Mutating a minibinder against a bacterial methyltransferase

The target was a bacterial class I SAM-dependent methyltransferase, a member of an enzyme family that transfers methyl groups from S-adenosylmethionine.

Target sequence: MRLHAVRDTLGAEGPRHDAGQSERAQRLLNITPETGELLAVLVRATGARRVLEIGTSNGYSTLWLAGATAALGGGVTTLEYAAHKIALAQRNFAHADVEGCVDLIHTDAGAWLAAAGSATFDLVFLDAERTLYCHWWPQLRRVLRPGGLLVVDNALSHATEMAPFAALLQADAAFTCTTLPVGNGELLAVKDA

The starting design was a 93-residue minibinder: DDDDDDDDDDDDAATRLLRALVLLALFFTTGADDYLDQYAELMAGASPDRRALIEALRQAVRANGGSAAEIRIYRGGKELTEAELEALRRRLQ

In silico complex, binder last:
């Protein structure tokens, strides 16, 4: 199974699946294709080989990240809390033949981050529960290497909920950040060297 | 050929990304396609991903009514002015 074929299938099926789900917890809530293209370009441009994703869902964004970083000899660590989404993502990664460069972890992201090593990641992508980002920030900041890139989805579509975290990033003297109106709004933050 | 070997600064991922952010901010602030073209060359080269990304960025500006006022860069804990962005771009080249 080719990565691009699986990725494009998930991109088409995600919105259809969510339209049929009355409960939010069952929804996949995938990124837009435009955000996926941005992620691939950012991985290549930063040379990111150690990529962390928080919020796997069915793996759609993971396939964008993996396709780009694998070309550089890198890999993606992706964290998901929901057991049913882990099962979906595992099947999709097997079909896409990316199990060699994707490390899917069923875990609470806060606990995982606390145990992770400092400066481990070149790029971190946040696409999870936004009300937890401020709580995670001390560890997110720590695991991102100097010169690394943080990308946060939904910065415009959920601007009110994102505002406390955006303010933390904007006030942090070690970061240069901006929000791009691509997809649902992508907050980019570079940890200054 | 004994040309200068200072290319290492151009390969620094953090510096490259900072250039990209400054170019995007200047594009969204001014609407000048030159900055988008420079961004695209820096980030994607001639790949198919470059063309799709450039078009997505142009559509985002048009959806915002052509205004770049919503793009702001924060550095060192403060928001940069347009003049500061241009000065930073020149220093990073």
């Amino acid at each position: 199974m080719r990565l691009h074929a699986v990725r494009d299938t998930l991109g088409a099926e995600g919105p259809r699946h969510d339209a049929g789900q009355s409960e939010r917890a069952q929804r996949l809530l995938n990124i837009t294709p435009e955000t996926g293209e941005l992620l691939a370009v950012l991985v290549r441009a930063t040379g990111a080989r150690r990529v962390l994703e928080i919020g796997t869902s069915n793996g759609y964004s993971t396939l964008w990240l993996a396709g780009a970083t694998a070309a550089l000899g890198g890999g993606v660590t992706t964290l998901e809390y929901a057991a049913h989404k882990i099962a979906l993502a595992q099947r999709n990664f097997a079909h896409a033949d990316v199990e060699g460069c994707v490390d899917l972890i069923h875990t609470d992201a806060g606990a995982w981050l606390a145990a992770a090593g400092s400066a481990t990641f070149d790029l971190v992508f946040l696409d999870a529960e936004r009300t937890l980002y401020c709580h995670w920030w001390p560890q997110l900041r720590r695991v991102l290497r100097p010169g690394g890139l943080l990308v946060v989805d939904n910065a415009l579509s959920h601007a009110t909920e994102m505002a406390p975290f955006a303010a933390l990033l904007q006030a942090d003297a070690a970061f240069t950040c901006t929000t791009l109106p691509v997809g649902n709004g992508e907050l980019l933050a570079v940890k200054d060297a | 050929d004994d040309d200068d070997d200072d290319d290492d600064d151009d390969d620094d991922a953090a510096t490259r990304l900072l250039r990209a952010l400054v170019l995007l901010a200047l594009f969204f602030t001014t609407g000048a396609d030159d900055y988008l073209d420079q961004y695209a060359e820096l980030m994607a080269g001639a790949s198919p991903d470059r063309r799709a990304l450039i078009e997505a960025l142009r559509q985002a500006v048009r959806a915002n009514g052509g205004s770049a006022a919503e793009i702001r860069i924060y550095r060192g804990g403060k928001e940069l002015t347009e003049a500061e962005l241009e000065a930073l771009r020149r220093r990073l080249q």

The site spanned a target helix running through E34 to T46, a strand around T176 to L180, and nearby loops. The binder laid its first helix across the site, met the target helix with its second and third helices, and ran a loop along the strand. All structures and binding effects described here were computed, and none was measured. Each trial was compared with the baseline, the best design up to that point.

1. L57E on the binder sent predicted binding down relative to the baseline, the starting design. L57, in the third helix, had only grazed target V182, yet with glutamate there the binder could not be placed reliably. A charge probably sat poorly beside this nonpolar surface, and leucine may also have supported the binder's own fold. L57 stayed.

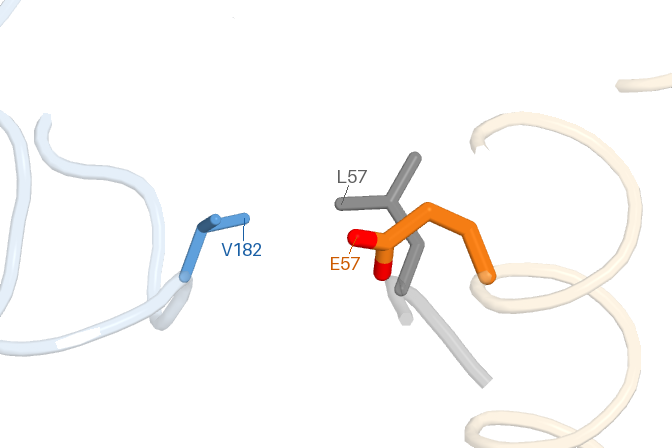
L57E is shown near target V182, with the old side chain in gray, the new one in orange and target residues in blue. Here and below, any dashes link polar atoms that lie close in one sampled model; the description keeps to bonds found in a majority of the models.

2. The binder with L24K was predicted to underperform the baseline. L24, in the first helix, had rested against target L180, whereas the lysine variant had no trustworthy bound structure. Two leucines can exclude water together at little cost, but a lysine tip needs water or a polar partner, which may explain the loss. The mutation was dropped.

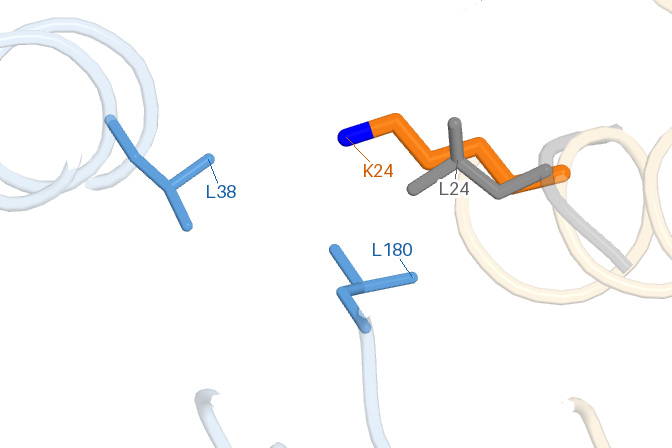
L24K is shown with target L38 and L180.

3. The predicted outcome for I73V, measured against nothing but the computed baseline, was a wash. Both side chains at this binder loop position brushed target T176, C177 and T178, so isoleucine's extra carbon seemed to add little. The salt bridge from binder D49 to target R44 disappeared without evident cost. The baseline was unchanged.

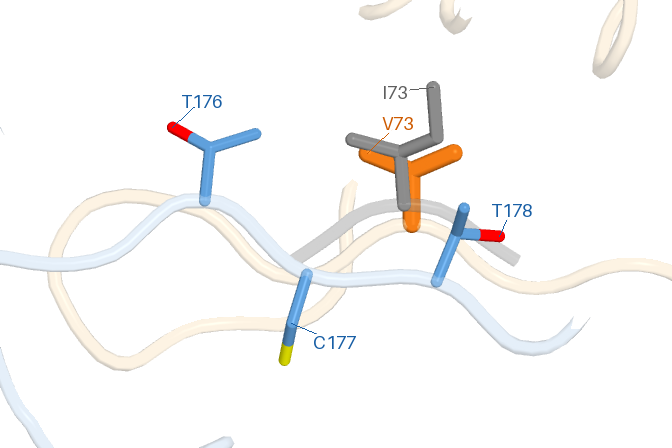
I73V is shown beside target T176, C177 and T178.

4. For this binder, R16K with L21Y hindered predicted binding. In the first helix, R16 had lain against target A45 and L21 against target T178, and the double mutant yielded no dependable model of the complex. Lysine kept the charge, while tyrosine added a bulky ring and a hydroxyl. Crowding was plausible, but neither mutation was tested alone, and both were discarded.

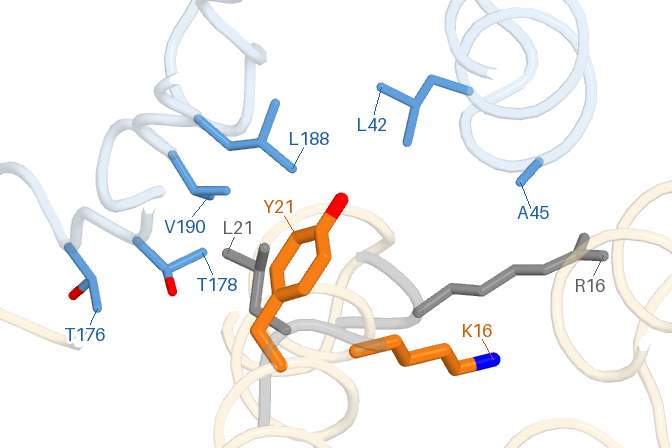
L21Y and R16K are shown with target L42, A45, T176, T178, L188 and V190.

5. R72H on the binder left predicted binding level with the baseline. Arginine and histidine at this loop position both made a backbone hydrogen bond to target T178, and such a bond can survive a change of side chain. The binder moved on the target, and its D49 again parted from target R44. R72 was retained.

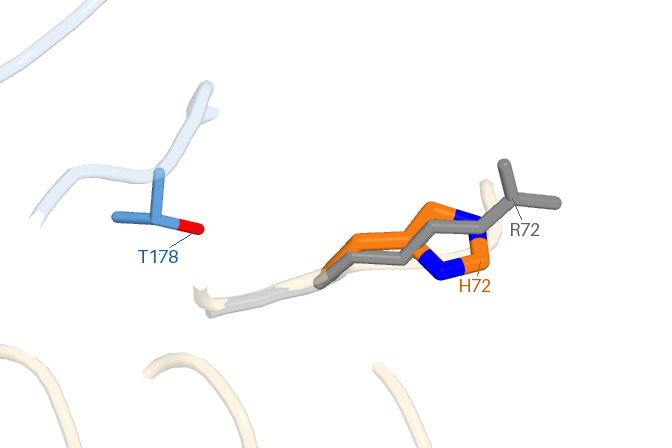
R72H is shown next to target T178.

6. The binder with M43W and L53M was predicted to match the baseline. M43, in the second helix, had covered target V41 and A45, while tryptophan kept only A45. L53, in the third helix, had pressed on V41, which methionine only skimmed. The patch apparently tolerated this pair of hydrophobic replacements despite the thinner contact. Neither was kept.

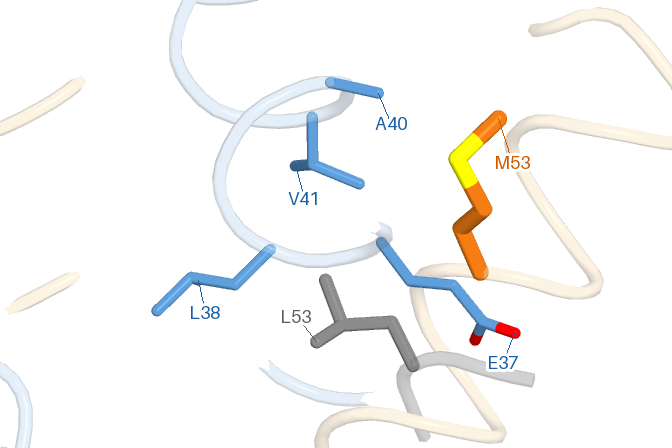
L53M is shown with target E37, L38, A40 and V41.

7. Against the baseline, the predicted outcome for A60M was a gain. The alanine, in the third helix, had scarcely reached target P181. Methionine extended to target E37 and L38, its long, flexible side chain probably filling space that alanine left empty. The binder also repositioned: its L21 gained target T176 and its F28 gained target L180 and V182, while its R75 lost a hydrogen bond to target T176 and a salt bridge to target D192. This design became the baseline.

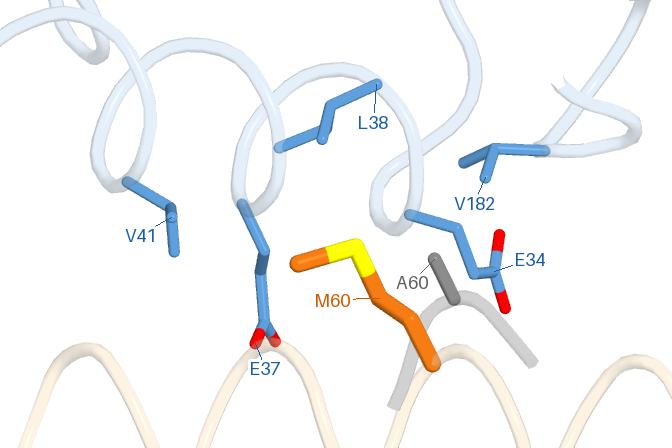
A60M is shown with target E34, E37, L38, V41 and V182, with the old binder overlaid on the new pose.

8. For this binder, Y74L with R75H greatly hindered predicted binding. In the binder's loop, Y74 had packed against target Q170 and C177 and joined C177 through a backbone-to-backbone hydrogen bond, while R75 had leaned on target T176. The mutant's placement was uncertain. Shorter side chains may have loosened the loop's hold on the strand, although the blame could not be divided between them. Both original residues stayed.

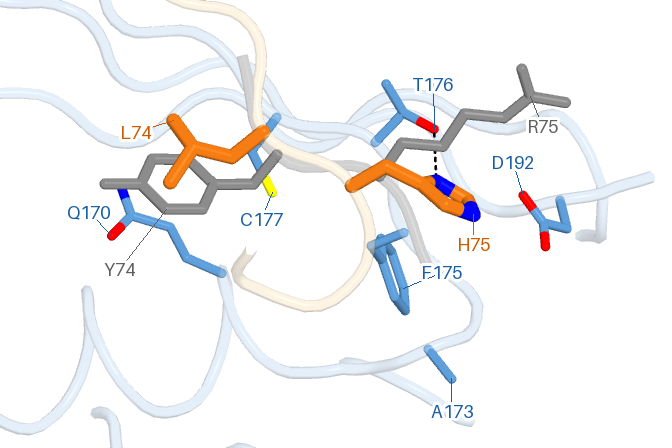
Y74L and R75H are shown with target Q170, A173, F175, T176, C177 and D192.

9. D11N and A14M on the binder brought predicted binding below the baseline. Position 11 of the first helix had no persistent target contact before or after, and the new M14 only grazed target G147. The binder shifted, restoring the hydrogen bond from its R75 to target T176 but losing the contacts its L21 and F28 had gained in trial 7. These changes did not clearly explain the decline or single out either mutation. The pair was dropped.

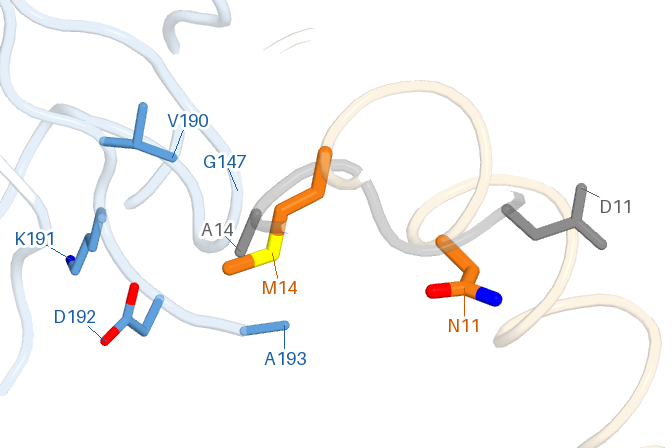
A14M and D11N are shown with target G147, V190, K191, D192 and A193, with the old binder overlaid on the new pose.

10. The binder with A13R was expected to match the baseline. In that baseline, this first-helix alanine had no lasting contact with the target. Arginine came close to target R145, another positive charge, and found no evident partner, although binder A46 picked up target A45 elsewhere. The baseline stood.

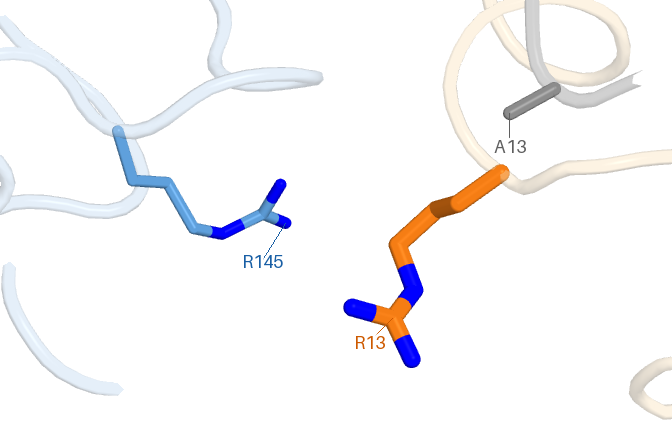
A13R is shown near target R145, with the old binder overlaid on the new pose.

11. Compared with the baseline, the predicted outcome for F28R was a large loss. The phenylalanine, in the first helix, had covered target L180, P181 and V182, and the arginine variant had no reliable binding position. An aromatic ring suits such a nonpolar ridge, which offers no acidic side chain to compensate for burying an arginine. That mismatch was the likely cause, and F28 stayed.

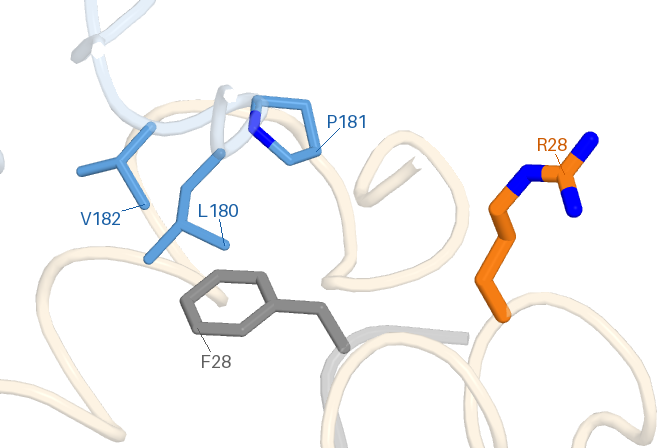
F28R is shown with target L180, P181 and V182, with the variant overlaid on the earlier design's pose.

12. For this binder, D10P with A56R was predicted to be binding-neutral. Neither aspartate nor proline at position 10, in the first helix, held a steady target contact. In the third helix, A56 had lightly touched target E37 and V41, whereas arginine lay against E37 and formed a salt bridge with it. The charges were complementary, but the two mutations together brought no net benefit and were not adopted.

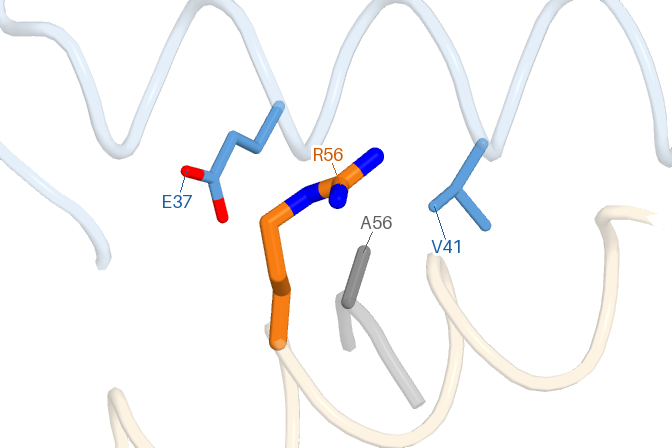
A56R is shown with target E37 and V41.

13. L18T on the binder left predicted binding flat against the baseline. This first-helix leucine had just reached target T176, and the smaller, polar threonine instead brushed target V190 and D192. Binder S67 also lost contact with target P181. Trading one marginal contact for others seemed to matter little, and L18 was retained.

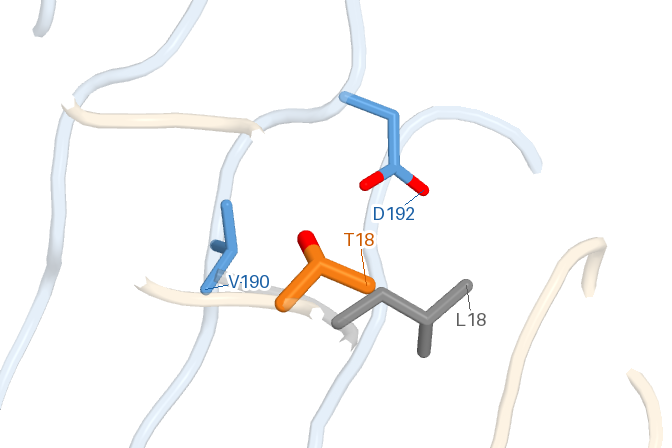
L18T is shown with target V190 and D192, with the old binder overlaid on the new pose.

14. The binder with A13R and I71M was predicted to outbind the baseline by a wide margin. Neither original residue had a steady target contact in that baseline. With the binder repositioned, M71 in its loop settled on target T178 and L180. R13 packed against target T46 and hydrogen-bonded to the backbone of T46 and G47, despite the nearby positive charges of target R49 and R145. Binder D10 formed a salt bridge with R145 and binder D11 met target A193, while the contacts that L21 and F28 had gained in trial 7 were lost. Since A13R alone had been neutral, I71M appeared necessary, but whether it sufficed was untested. Both entered the new baseline.

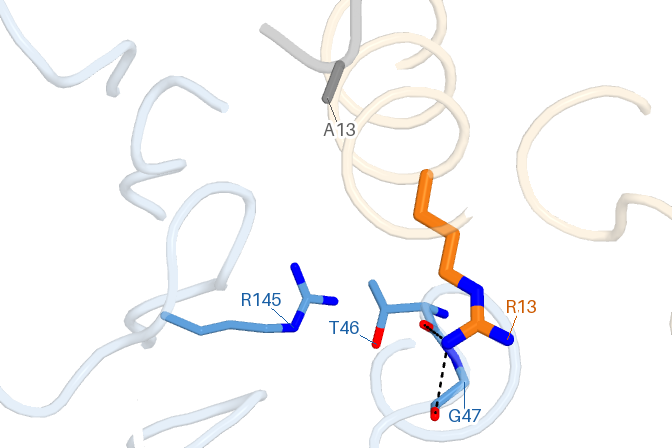
A13R is shown with target T46, G47 and R145, with the old binder overlaid on the new pose.

15. With that baseline as the comparison, the predicted outcome for A56R was a large gain. Alanine had made no steady target contact, while arginine formed a salt bridge with target E37. Nearby, binder M60 packed against target E34 and binder N64 hydrogen-bonded to it. Binder D11 and M43 lost target A193 and A45, respectively, and binder R13 no longer sat near target R49. The same salt bridge had appeared in trial 12 without benefit, so either D10P had offset it or its value depended on the mutations adopted since. A56R was kept.

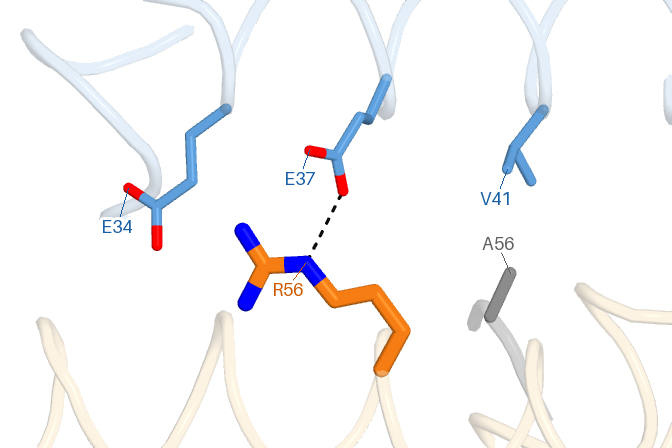
A56R is shown with target E34, E37 and V41.

The best design combined A13R, A56R, A60M and I71M. Its interface was modelled with confidence, and it was predicted to bind far better than the starting design.

Final sequence: DDDDDDDDDDDDRATRLLRALVLLALFFTTGADDYLDQYAELMAGASPDRRALIERLRQMVRANGGSAAEMRIYRGGKELTEAELEALRRRLQ

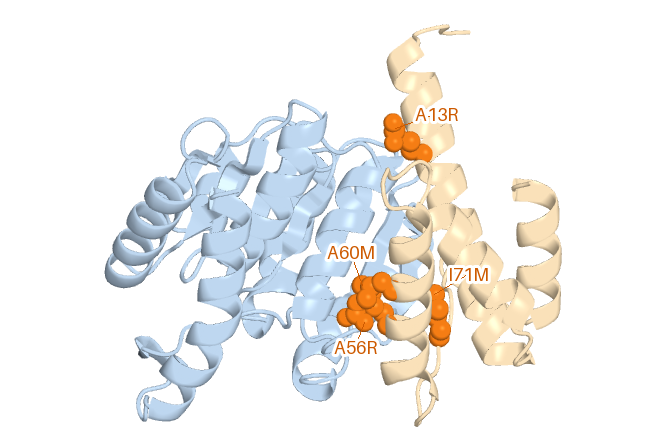
The final complex is shown with the target in pale blue, the binder in pale orange and the side chains that differ from the start as orange spheres.

The predictions favored a hydrophobic center. In the final model, binder L17, L18 and L21 covered target L149, T176, T178, L188 and V190, binder F28 lay on target P181, and binder M43, L53 and L57 gathered around target V41. Methionine suited binder position 60, reaching the target helix, and position 71, alongside R13, reaching the strand. The binder's loop held that strand through backbone hydrogen bonds at R72 and Y74, with R75 bonded to target T176.

Around this center, the predictions favored matched polar partners: binder R56 for target E37, binder N64 for target E34, binder D10 for target R145, and binder R13 for the backbone near target R44. They disfavored the charged residues tried at binder positions 24, 28 and 57, along with the pairs R16K with L21Y, Y74L with R75H, and D11N with A14M. The arginines at binder positions 13 and 56 were favored only in certain combinations, so a mutation that looks neutral against this target may deserve another trial once the baseline changes.